# Design review: a minibinder for a putative pre-16S rRNA nuclease

Target, a bacterial putative pre-16S rRNA nuclease: MIVLALDPGSRRVGVALSDPGGSFAFPQPPIEVTAGDGHLAAIARLVAERQVERIVVGLPIGLDGREGPAAKSARRFAAAVERATGRPVELFDERFTTTQAHREMIAAGRKRKHRRGAVDSAAAALLLESWLAARQEPHP

Starting binder, 66 residues in three helices: DEEEDFERMLKAYSKYYLRKITDEDLGERLLRFVIELAENTENKPYKKVLKELAKKVRKKIKKMRQ

In silico complex, binder last:
């Protein structure tokens, strides 16, 4: 099953894709956010071209489990993506997404930075790897 | 700028995956995936990094076979 992960930012959407077997998640070039719905159309095109079956969106919840403005924005984005693509969209809690190896890789690239498109796609790839790992646990 | 940052991140991610493949089967699956990604993109810098990764994965698989 090919899965698409999206990490929405103000200027760009971070993007990652899985392989069909769910063994790998790899970052894609980010998609520019536009005043219209151009980024939603680009996501829908990618979904159709790559035969994506499921979409994952990061849900940024605080350590206390409370949802702030970022979490509400993520929920609105997920709903818009679901409408645009016709594919199920799952919100995945970002607090439980990173492995130590991923943190080290991203930290090596992120320490001199604020959020950029490259960072968003790396975040999307980390999110997707964590989501894939959670599915390895038996739920049926 | 943003393209250079993406290319740098992608190279770091590539090194991560090279370390992650621990057997021939996982290596073959990664190779197939990377080749497919490279064939399905018109982004030349992205394609270039993917082709480089495919070469490195192929080399690692070959070493595993001895």
């Amino acid at each position: 099953m090919i899965v698409l992960a999206l990490d929405p930012g103000s200027r760009r959407v971070g993007v990652a894709l899985s392989d069909p077997g769910g063994s790998f998640a790899f970052p894609q070039p980010p998609i520019e956010v536009t005043a219209g719905d151009g980024h939603l159309a680009a996501i829908a095109r990618l979904v159709a071209e790559r035969q994506v079956e499921r979409i994952v969106v990061g849900l940024p919840i605080g350590l206390d489990g409370r949802e702030g403005p970022a979490a509400k924005s993520a929920r609105r984005f997920a709903a818009a993506v679901e409408r645009a693509t016709g594919r199920p969209v799952e919100l995945f809690d970002e607090r439980f997404t990173t492995t130590q190896a991923h943190r080290e890789m991203i930290a090596a690239g992120r320490k001199r930075k604020h959020r950029r498109g490259a960072v968003d796609s790396a975040a999307a790839a980390l999110l997707l790897e964590s989501w894939l790992a959670a599915r390895q646990e038996p739920h049926p | 700028d943003e393209e250079e940052d993406f290319e740098r991140m992608l190279k770091a991610y590539s090194k991560y995956y090279l370390r992650k493949i621990t057997d021939e089967d996982l290596g073959e699956r990664l190779l197939r995936f990377v080749i497919e990604l490279a064939e399905n993109t018109e982004n030349k810098p992205y394609k270039k990094v993917l082709k480089e990764l495919a070469k490195k994965v192929r080399k690692k698989i070959k070493k595993m076979r001895q």

The site spanned target Phe24 through Pro30, a stretch rich in aromatic rings and prolines, and the helices carrying Met105, Ala122 and Glu129. Target Arg12 and Arg50 added positive charges.

Every structure and outcome here reflects a computed picture of the interface, not an experiment. All mutations were made in the binder, each round starting from the incumbent, the best design so far.

## Round 1

For p.Tyr13Phe, in helix 1, the predicted effect was positive. Removing the hydroxyl cost hydrogen bonds to target Glu129 and the Ala25 backbone, but the ring kept Phe26, Pro27 and Ala125 and reached Met105, Ala122 and Leu126. This largely nonpolar pocket apparently rewarded fuller packing over polar bonds. The mutation was kept.

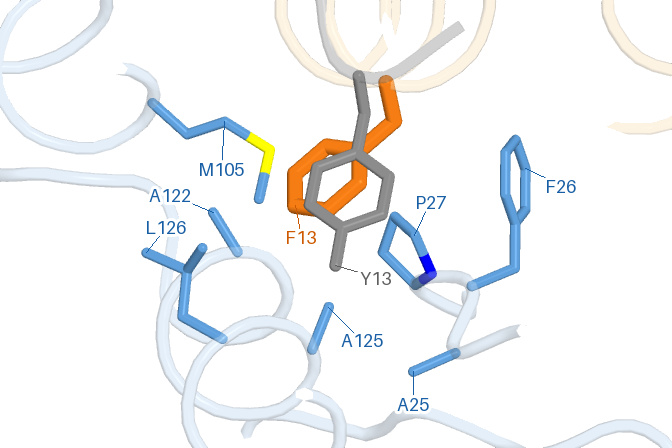
Binder p.Tyr13Phe, old side chain gray and new orange, with target Phe26, Pro27, Met105 and Leu126 in blue. Each close-up shows one of several predicted models, with close polar atoms joined by dashes; the discussion ignores those that don't recur across predictions.

## Round 2

Together, p.Asp5Glu and p.Ser14Ala left predicted binding about level. Binder residue 5 exchanged a glancing contact with target Arg115 for packing against Ala118, while residue 14 only grazed target Phe26 in either form. The incumbent stood.

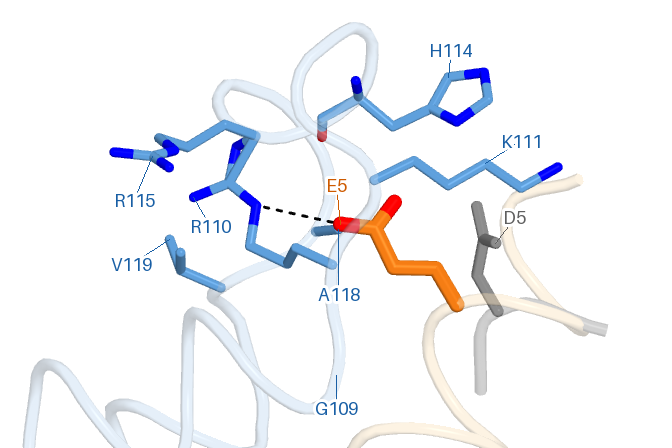
Binder p.Asp5Glu with target Arg115 and Ala118.

## Round 3

The combination p.Glu36Asp, p.Asn43His and p.Tyr46Phe was predicted to improve binding. The shorter acid in helix 2 formed a salt bridge with target Arg50, and the loop histidine stayed against target Pro29. In helix 3, binder Phe46 gave up hydrogen bonds to target Gln28 and the Pro27 backbone, lying instead against Phe26, Gln28 and Pro29. Either charge pairing or ring packing could have helped; all three mutations were carried forward.

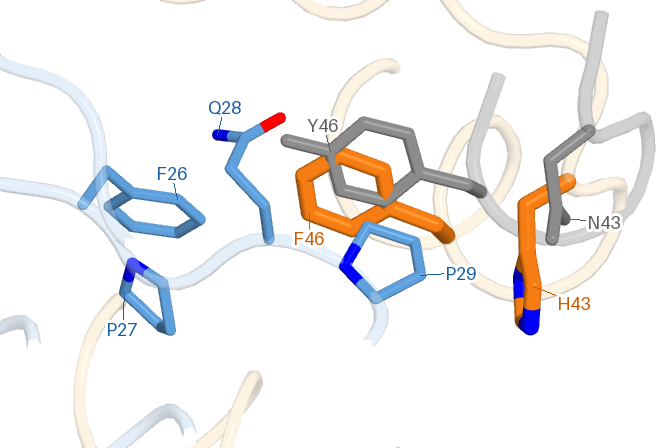
Binder p.Tyr46Phe and p.Asn43His with target Phe26 through Pro29.

## Round 4

Combining p.Phe6Tyr, p.Ala12Asp, p.Phe13Leu and p.Phe33Trp was predicted to be severely damaging. Binder Leu13 retained only target Pro27 from its pocket, Tyr6 loosened from target Gln28 through Pro30, and Trp33 lost target Phe24 and Phe26. The new aspartate met nonpolar target Ala108. Disturbing three fitted rings at once probably explained the loss, and the set was dropped.

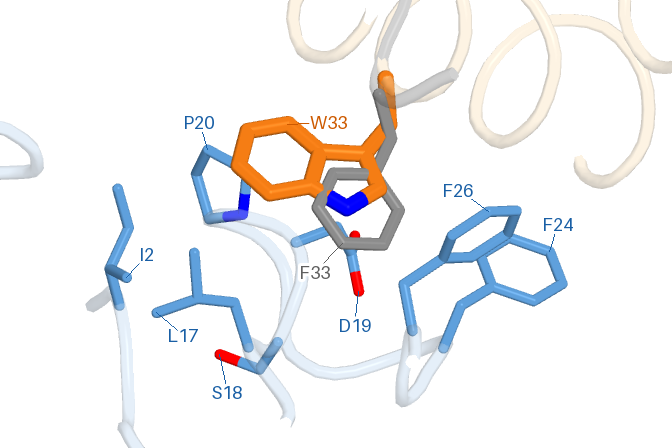
Binder p.Phe33Trp with target Ser18, Asp19, Pro20, Phe24 and Phe26.

## Round 5

With p.Glu2Asp and p.Leu37Ser, the predicted effect was negative. Binder Asp2 preserved the salt bridge to target Arg12. Binder Ser37 traded packing against target Phe26 for a hydrogen bond to Arg50, which lost its bridge to binder Asp36. That exchange seemed the likelier cost. Neither mutation was kept.

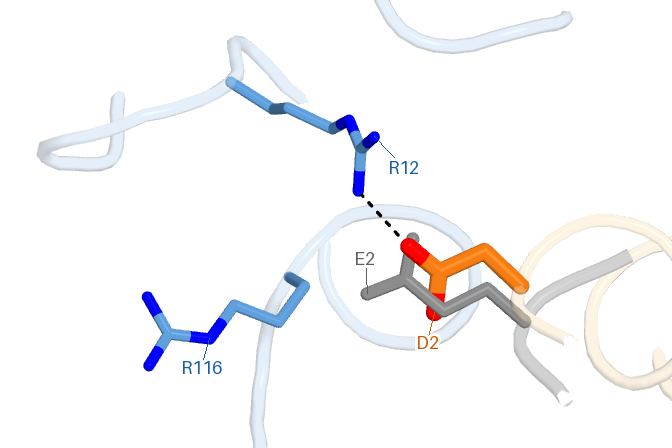
Binder p.Glu2Asp with target Arg12 and Arg116.

## Round 6

The set p.Phe6Ser, p.Met9Leu, p.Leu30Met and p.His43Leu was predicted to impair binding greatly. Binder Ser6 no longer covered target Gln28 through Pro30, and Leu9 left target Pro27 and Ala122 for neighbors including Met105 and Val119. Binder residues 30 and 43 kept their partners, but the bridge to target Arg12 disappeared. The helix 1 changes were plausibly responsible, and the incumbent remained.

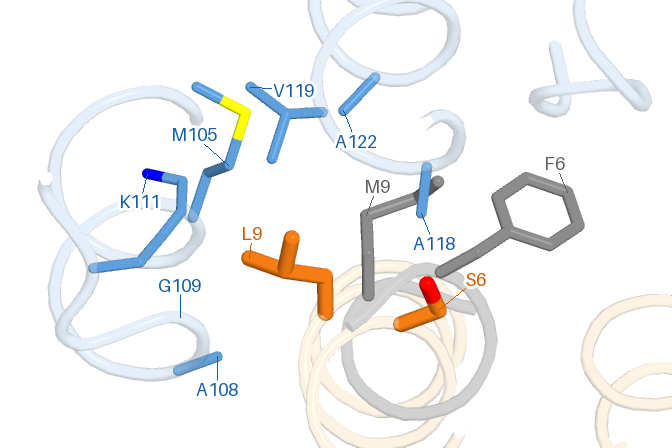
Binder p.Met9Leu and p.Phe6Ser with target Met105, Ala118, Val119 and Ala122.

## Round 7

For p.Asp5Ser, p.Leu26Tyr and p.Leu30Asp, the predicted effect was strongly negative. The variant could not be placed reliably, leaving its contacts unknown. Binder Leu30 had rested against target Phe24, where burying a carboxylate would probably be costly. The set was discarded.

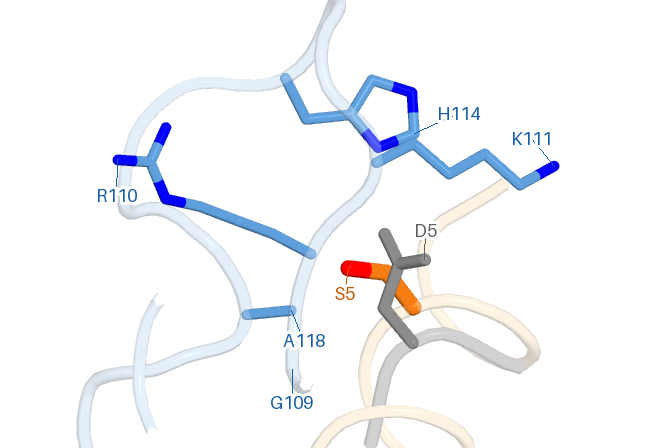
Binder p.Asp5Ser, laid onto the earlier design's pose, with target Lys111, His114 and Ala118.

## Round 8

Introducing p.Leu30Ala, p.Phe46Tyr and p.Leu50Arg was predicted to be highly damaging. Binder Ala30 still met target Phe24, while Tyr46 regained a hydrogen bond to target Gln28 but lost Pro29. Binder Arg50 abandoned target Phe26, suggesting that a long, charged side chain substituted poorly for leucine there. The incumbent was unchanged.

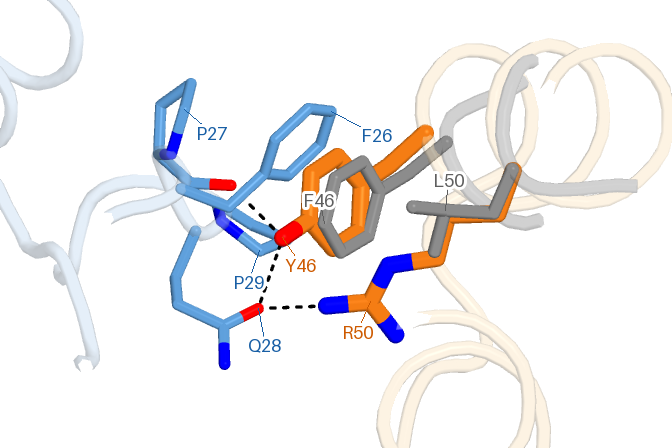
Binder p.Phe46Tyr and p.Leu50Arg with target Phe26 through Pro29.

## Round 9

The pair p.Leu10Ala and p.Leu53Phe was predicted to be advantageous. Binder Ala10 lost target Pro27 and only brushed Phe26, which binder Phe53 continued to cover from helix 3. Binder Phe6 picked up target Pro27, although Ile21 lost target Phe24. Shrinking one side chain while enlarging another may have let the surrounding packing settle. Both mutations entered the incumbent.

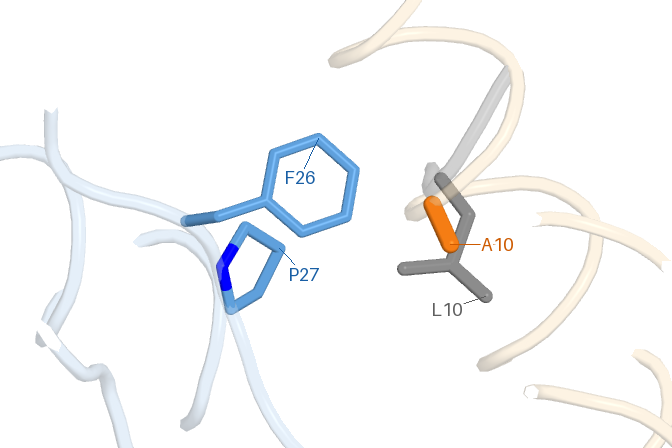
Binder p.Leu10Ala with target Phe26 and Pro27.

## Round 10

Together, p.Arg29Lys and p.Glu42Thr were predicted to be tolerated, without gain. The lysine lost arginine's hydrogen bond to target Ser23, and the loop threonine removed a negative charge near target Glu49 without making a stable contact. Neither was adopted.

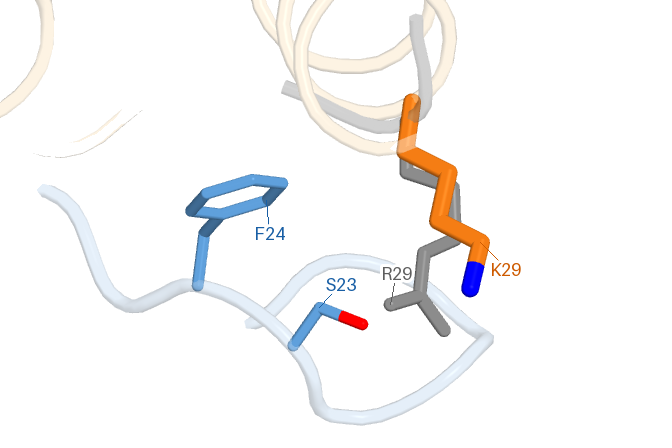
Binder p.Arg29Lys with target Ser23 and Phe24.

## Round 11

Alone, p.Arg29Lys had an essentially neutral predicted effect. The hydrogen bond to target Ser23 again vanished, suggesting that neither it nor the previous round's charge removal mattered much. The incumbent kept Arg29.

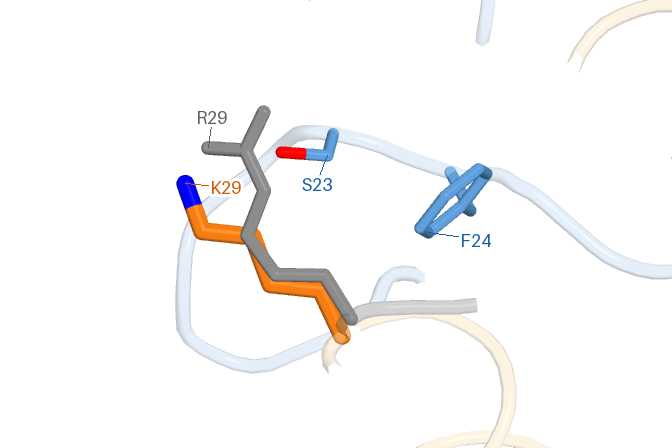
Binder p.Arg29Lys beside target Ser23 and Phe24.

## Round 12

The mutations p.Glu2Pro, p.Met9Glu, p.Leu26Glu and p.Phe53Met were jointly predicted to improve binding. Binder Pro2 still touched target Arg12, shedding both that salt bridge and a like-charge approach to target Glu32. Binder Glu9 hydrogen-bonded to the backbone of target Ala122, near the start of a helix, where free amide groups often suit a carboxylate.

Binder Glu26 and Met53 maintained packing against target Phe24 and Phe26, respectively. Binder Arg29 also reached that Phe24 ring, while Lys20 lost its bridge to target Glu129. No mutation could be credited individually, and all four were kept.

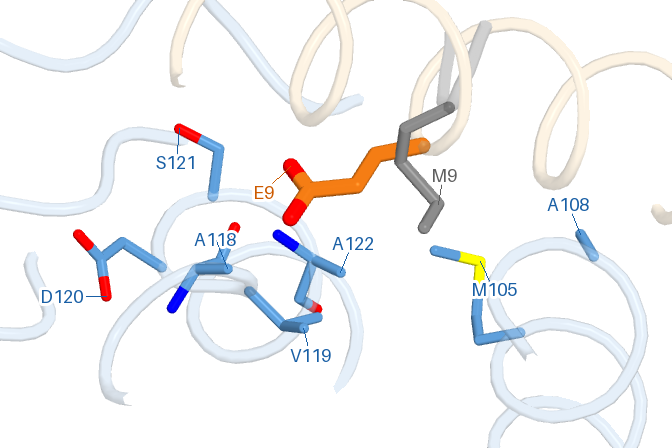
Binder p.Met9Glu with target Ala118 through Ala122.

## Round 13

Predicted binding hardly moved with p.Asp1Ser and p.Asp5Glu. Binder residue 1 had no lasting partner in either form, and the acid at position 5 switched its salt bridge from target Arg112 to Arg115, apparently an even trade. The incumbent stood.

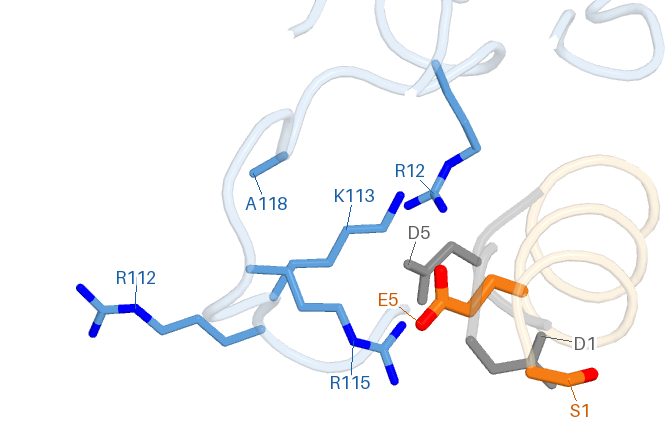
Binder p.Asp5Glu and p.Asp1Ser with target Arg12, Arg112 and Arg115.

## Round 14

On its own, p.Phe6Glu was predicted to impair binding. Glutamate retained target Pro29 and Pro30 but lost Pro27, Gln28 and Ser121, and binder Arg29 slipped off target Phe24. A broad nonpolar ring seemed to suit this proline-rich surface better than a flexible acid. Binder Phe6 stayed.

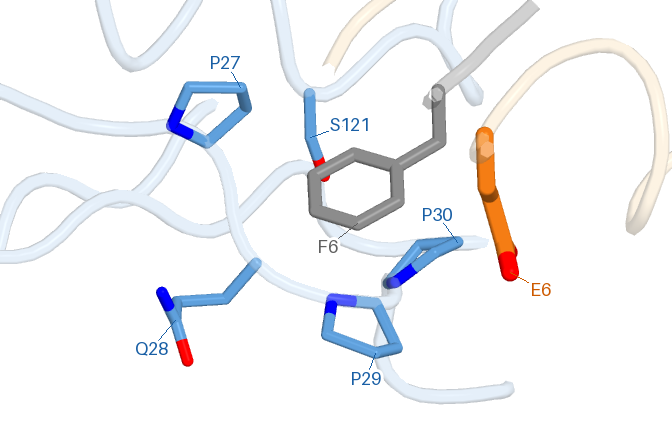
Binder p.Phe6Glu with target Pro27 through Pro30 and Ser121.

## Round 15

For p.Asp5Gln, p.Glu9Tyr, p.Tyr16Lys and p.Arg19His, the predicted effect was sharply negative. The binder shifted, with Gln5 losing the bridge to target Arg112 and Tyr9 leaving target Ala122 to hydrogen-bond with Glu129 and the Ala25 backbone. Binder Lys16 paired with target Glu129 but surrendered packing against Ala101 and Glu104; binder residue 19 remained unengaged. The new polar bonds apparently could not repay the displacement, and the set was rejected.

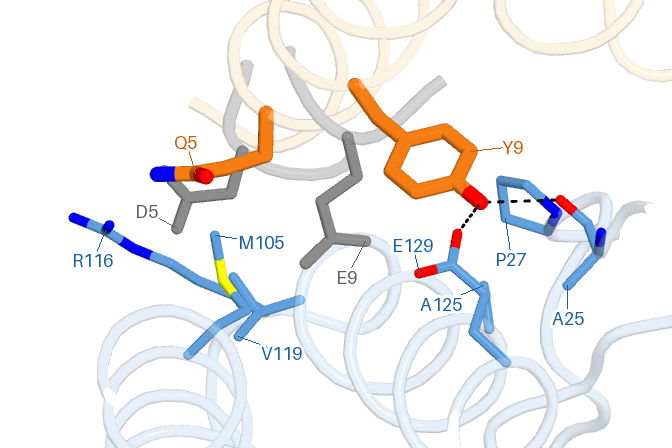
Binder p.Glu9Tyr and p.Asp5Gln, the old binder laid onto the new pose, with target Ala25, Pro27 and Glu129.

## Round 16

Together, p.Glu9Ile, p.Phe13Leu, p.Phe46Trp and p.Leu50Tyr were predicted to impair binding severely. Binder Ile9 lost the backbone hydrogen bond to target Ala122, and Leu13 kept only target Phe26 and Pro27. The larger helix 3 rings added contacts along target Pro27 through Pro30, but binder Phe6 lost target Gln28 and Pro29, possibly through crowding. None was retained.

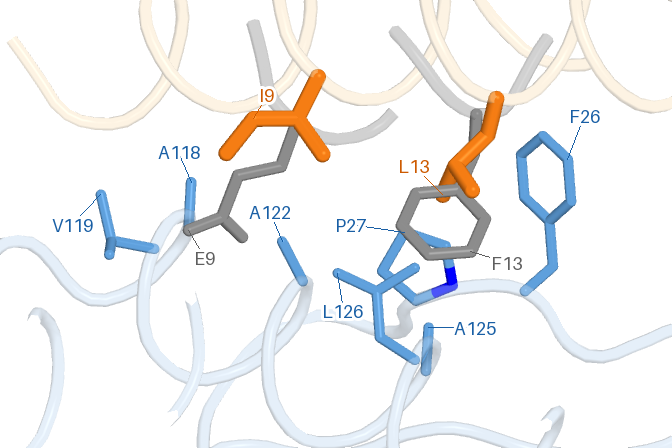
Binder p.Phe13Leu and p.Glu9Ile with target Phe26, Pro27, Val119 and Ala122.

## Round 17

The trio p.Pro2Phe, p.Leu30Glu and p.Asn40Lys was predicted to be very damaging. No dependable bound arrangement emerged. Judging from the incumbent, which remained, an acid beside target Phe24 and a lysine beside target Arg50 were both plausible liabilities.

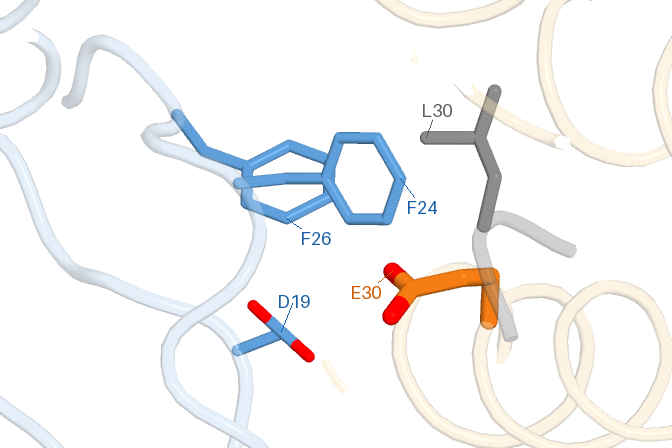
Binder p.Leu30Glu with target Asp19, Phe24 and Phe26.

## Round 18

With p.Phe6Tyr, p.Phe13Met, p.Phe33Leu and p.Asn40Met, the predicted effect was heavily negative. The binder's placement was too uncertain to assign contacts. Replacing three extensively packed phenylalanines probably mattered more than altering the contact with target Arg50. The set was dropped.

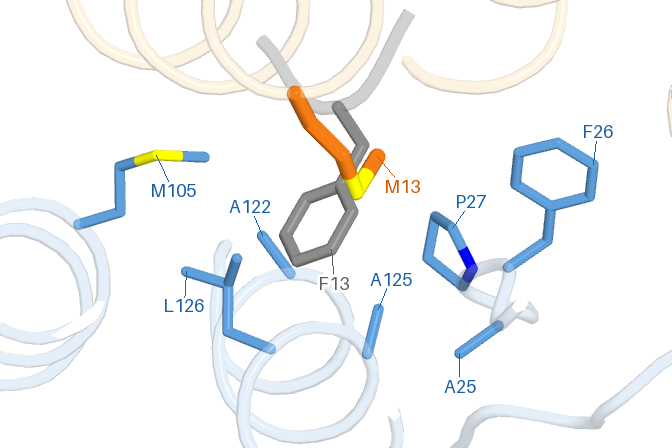
Binder p.Phe13Met with target Phe26, Pro27, Met105 and Leu126.

## The resulting design

The round 12 design was the best overall, with predicted binding far better than that of the starting binder. It carried p.Glu2Pro, p.Met9Glu, p.Leu10Ala, p.Tyr13Phe, p.Leu26Glu, p.Glu36Asp, p.Asn43His, p.Tyr46Phe and p.Leu53Met, and its interface was modelled with confidence.

Final binder: DPEEDFEREAKAFSKYYLRKITDEDEGERLLRFVIDLAENTEHKPFKKVLKEMAKKVRKKIKKMRQ

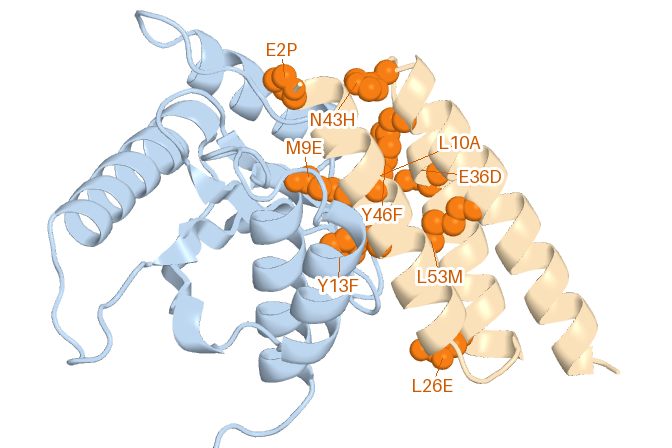
The final complex, target pale blue and binder pale orange, with side chains that differ from the start as orange spheres.

## What this target wants

The predictions favored nonpolar coverage of target Phe24 through Pro30. Single mutations supported phenylalanine at binder position 13, over tyrosine, and at position 6, over glutamate. Less directly, contacts and grouped mutations supported binder Phe33 and Phe46, Leu30 against target Phe24, and binder Leu37 and Leu50 against target Phe26. Binder Tyr17 also covered both target rings but was never varied.

Around that core, the favored designs placed binder Glu9 at the target Ala122 backbone and binder Asp36 beside target Arg50, though neither was tested alone. Binder positions 1, 5, 14, 29 and 42 tolerated modest changes.

The predictions disfavored combinations that put charge at binder position 30 or 50, serine at 6 or 37, an aliphatic side chain at 13, or tryptophan at 33 or 46. They also generally disfavored gaining a hydrogen bond at the expense of core packing.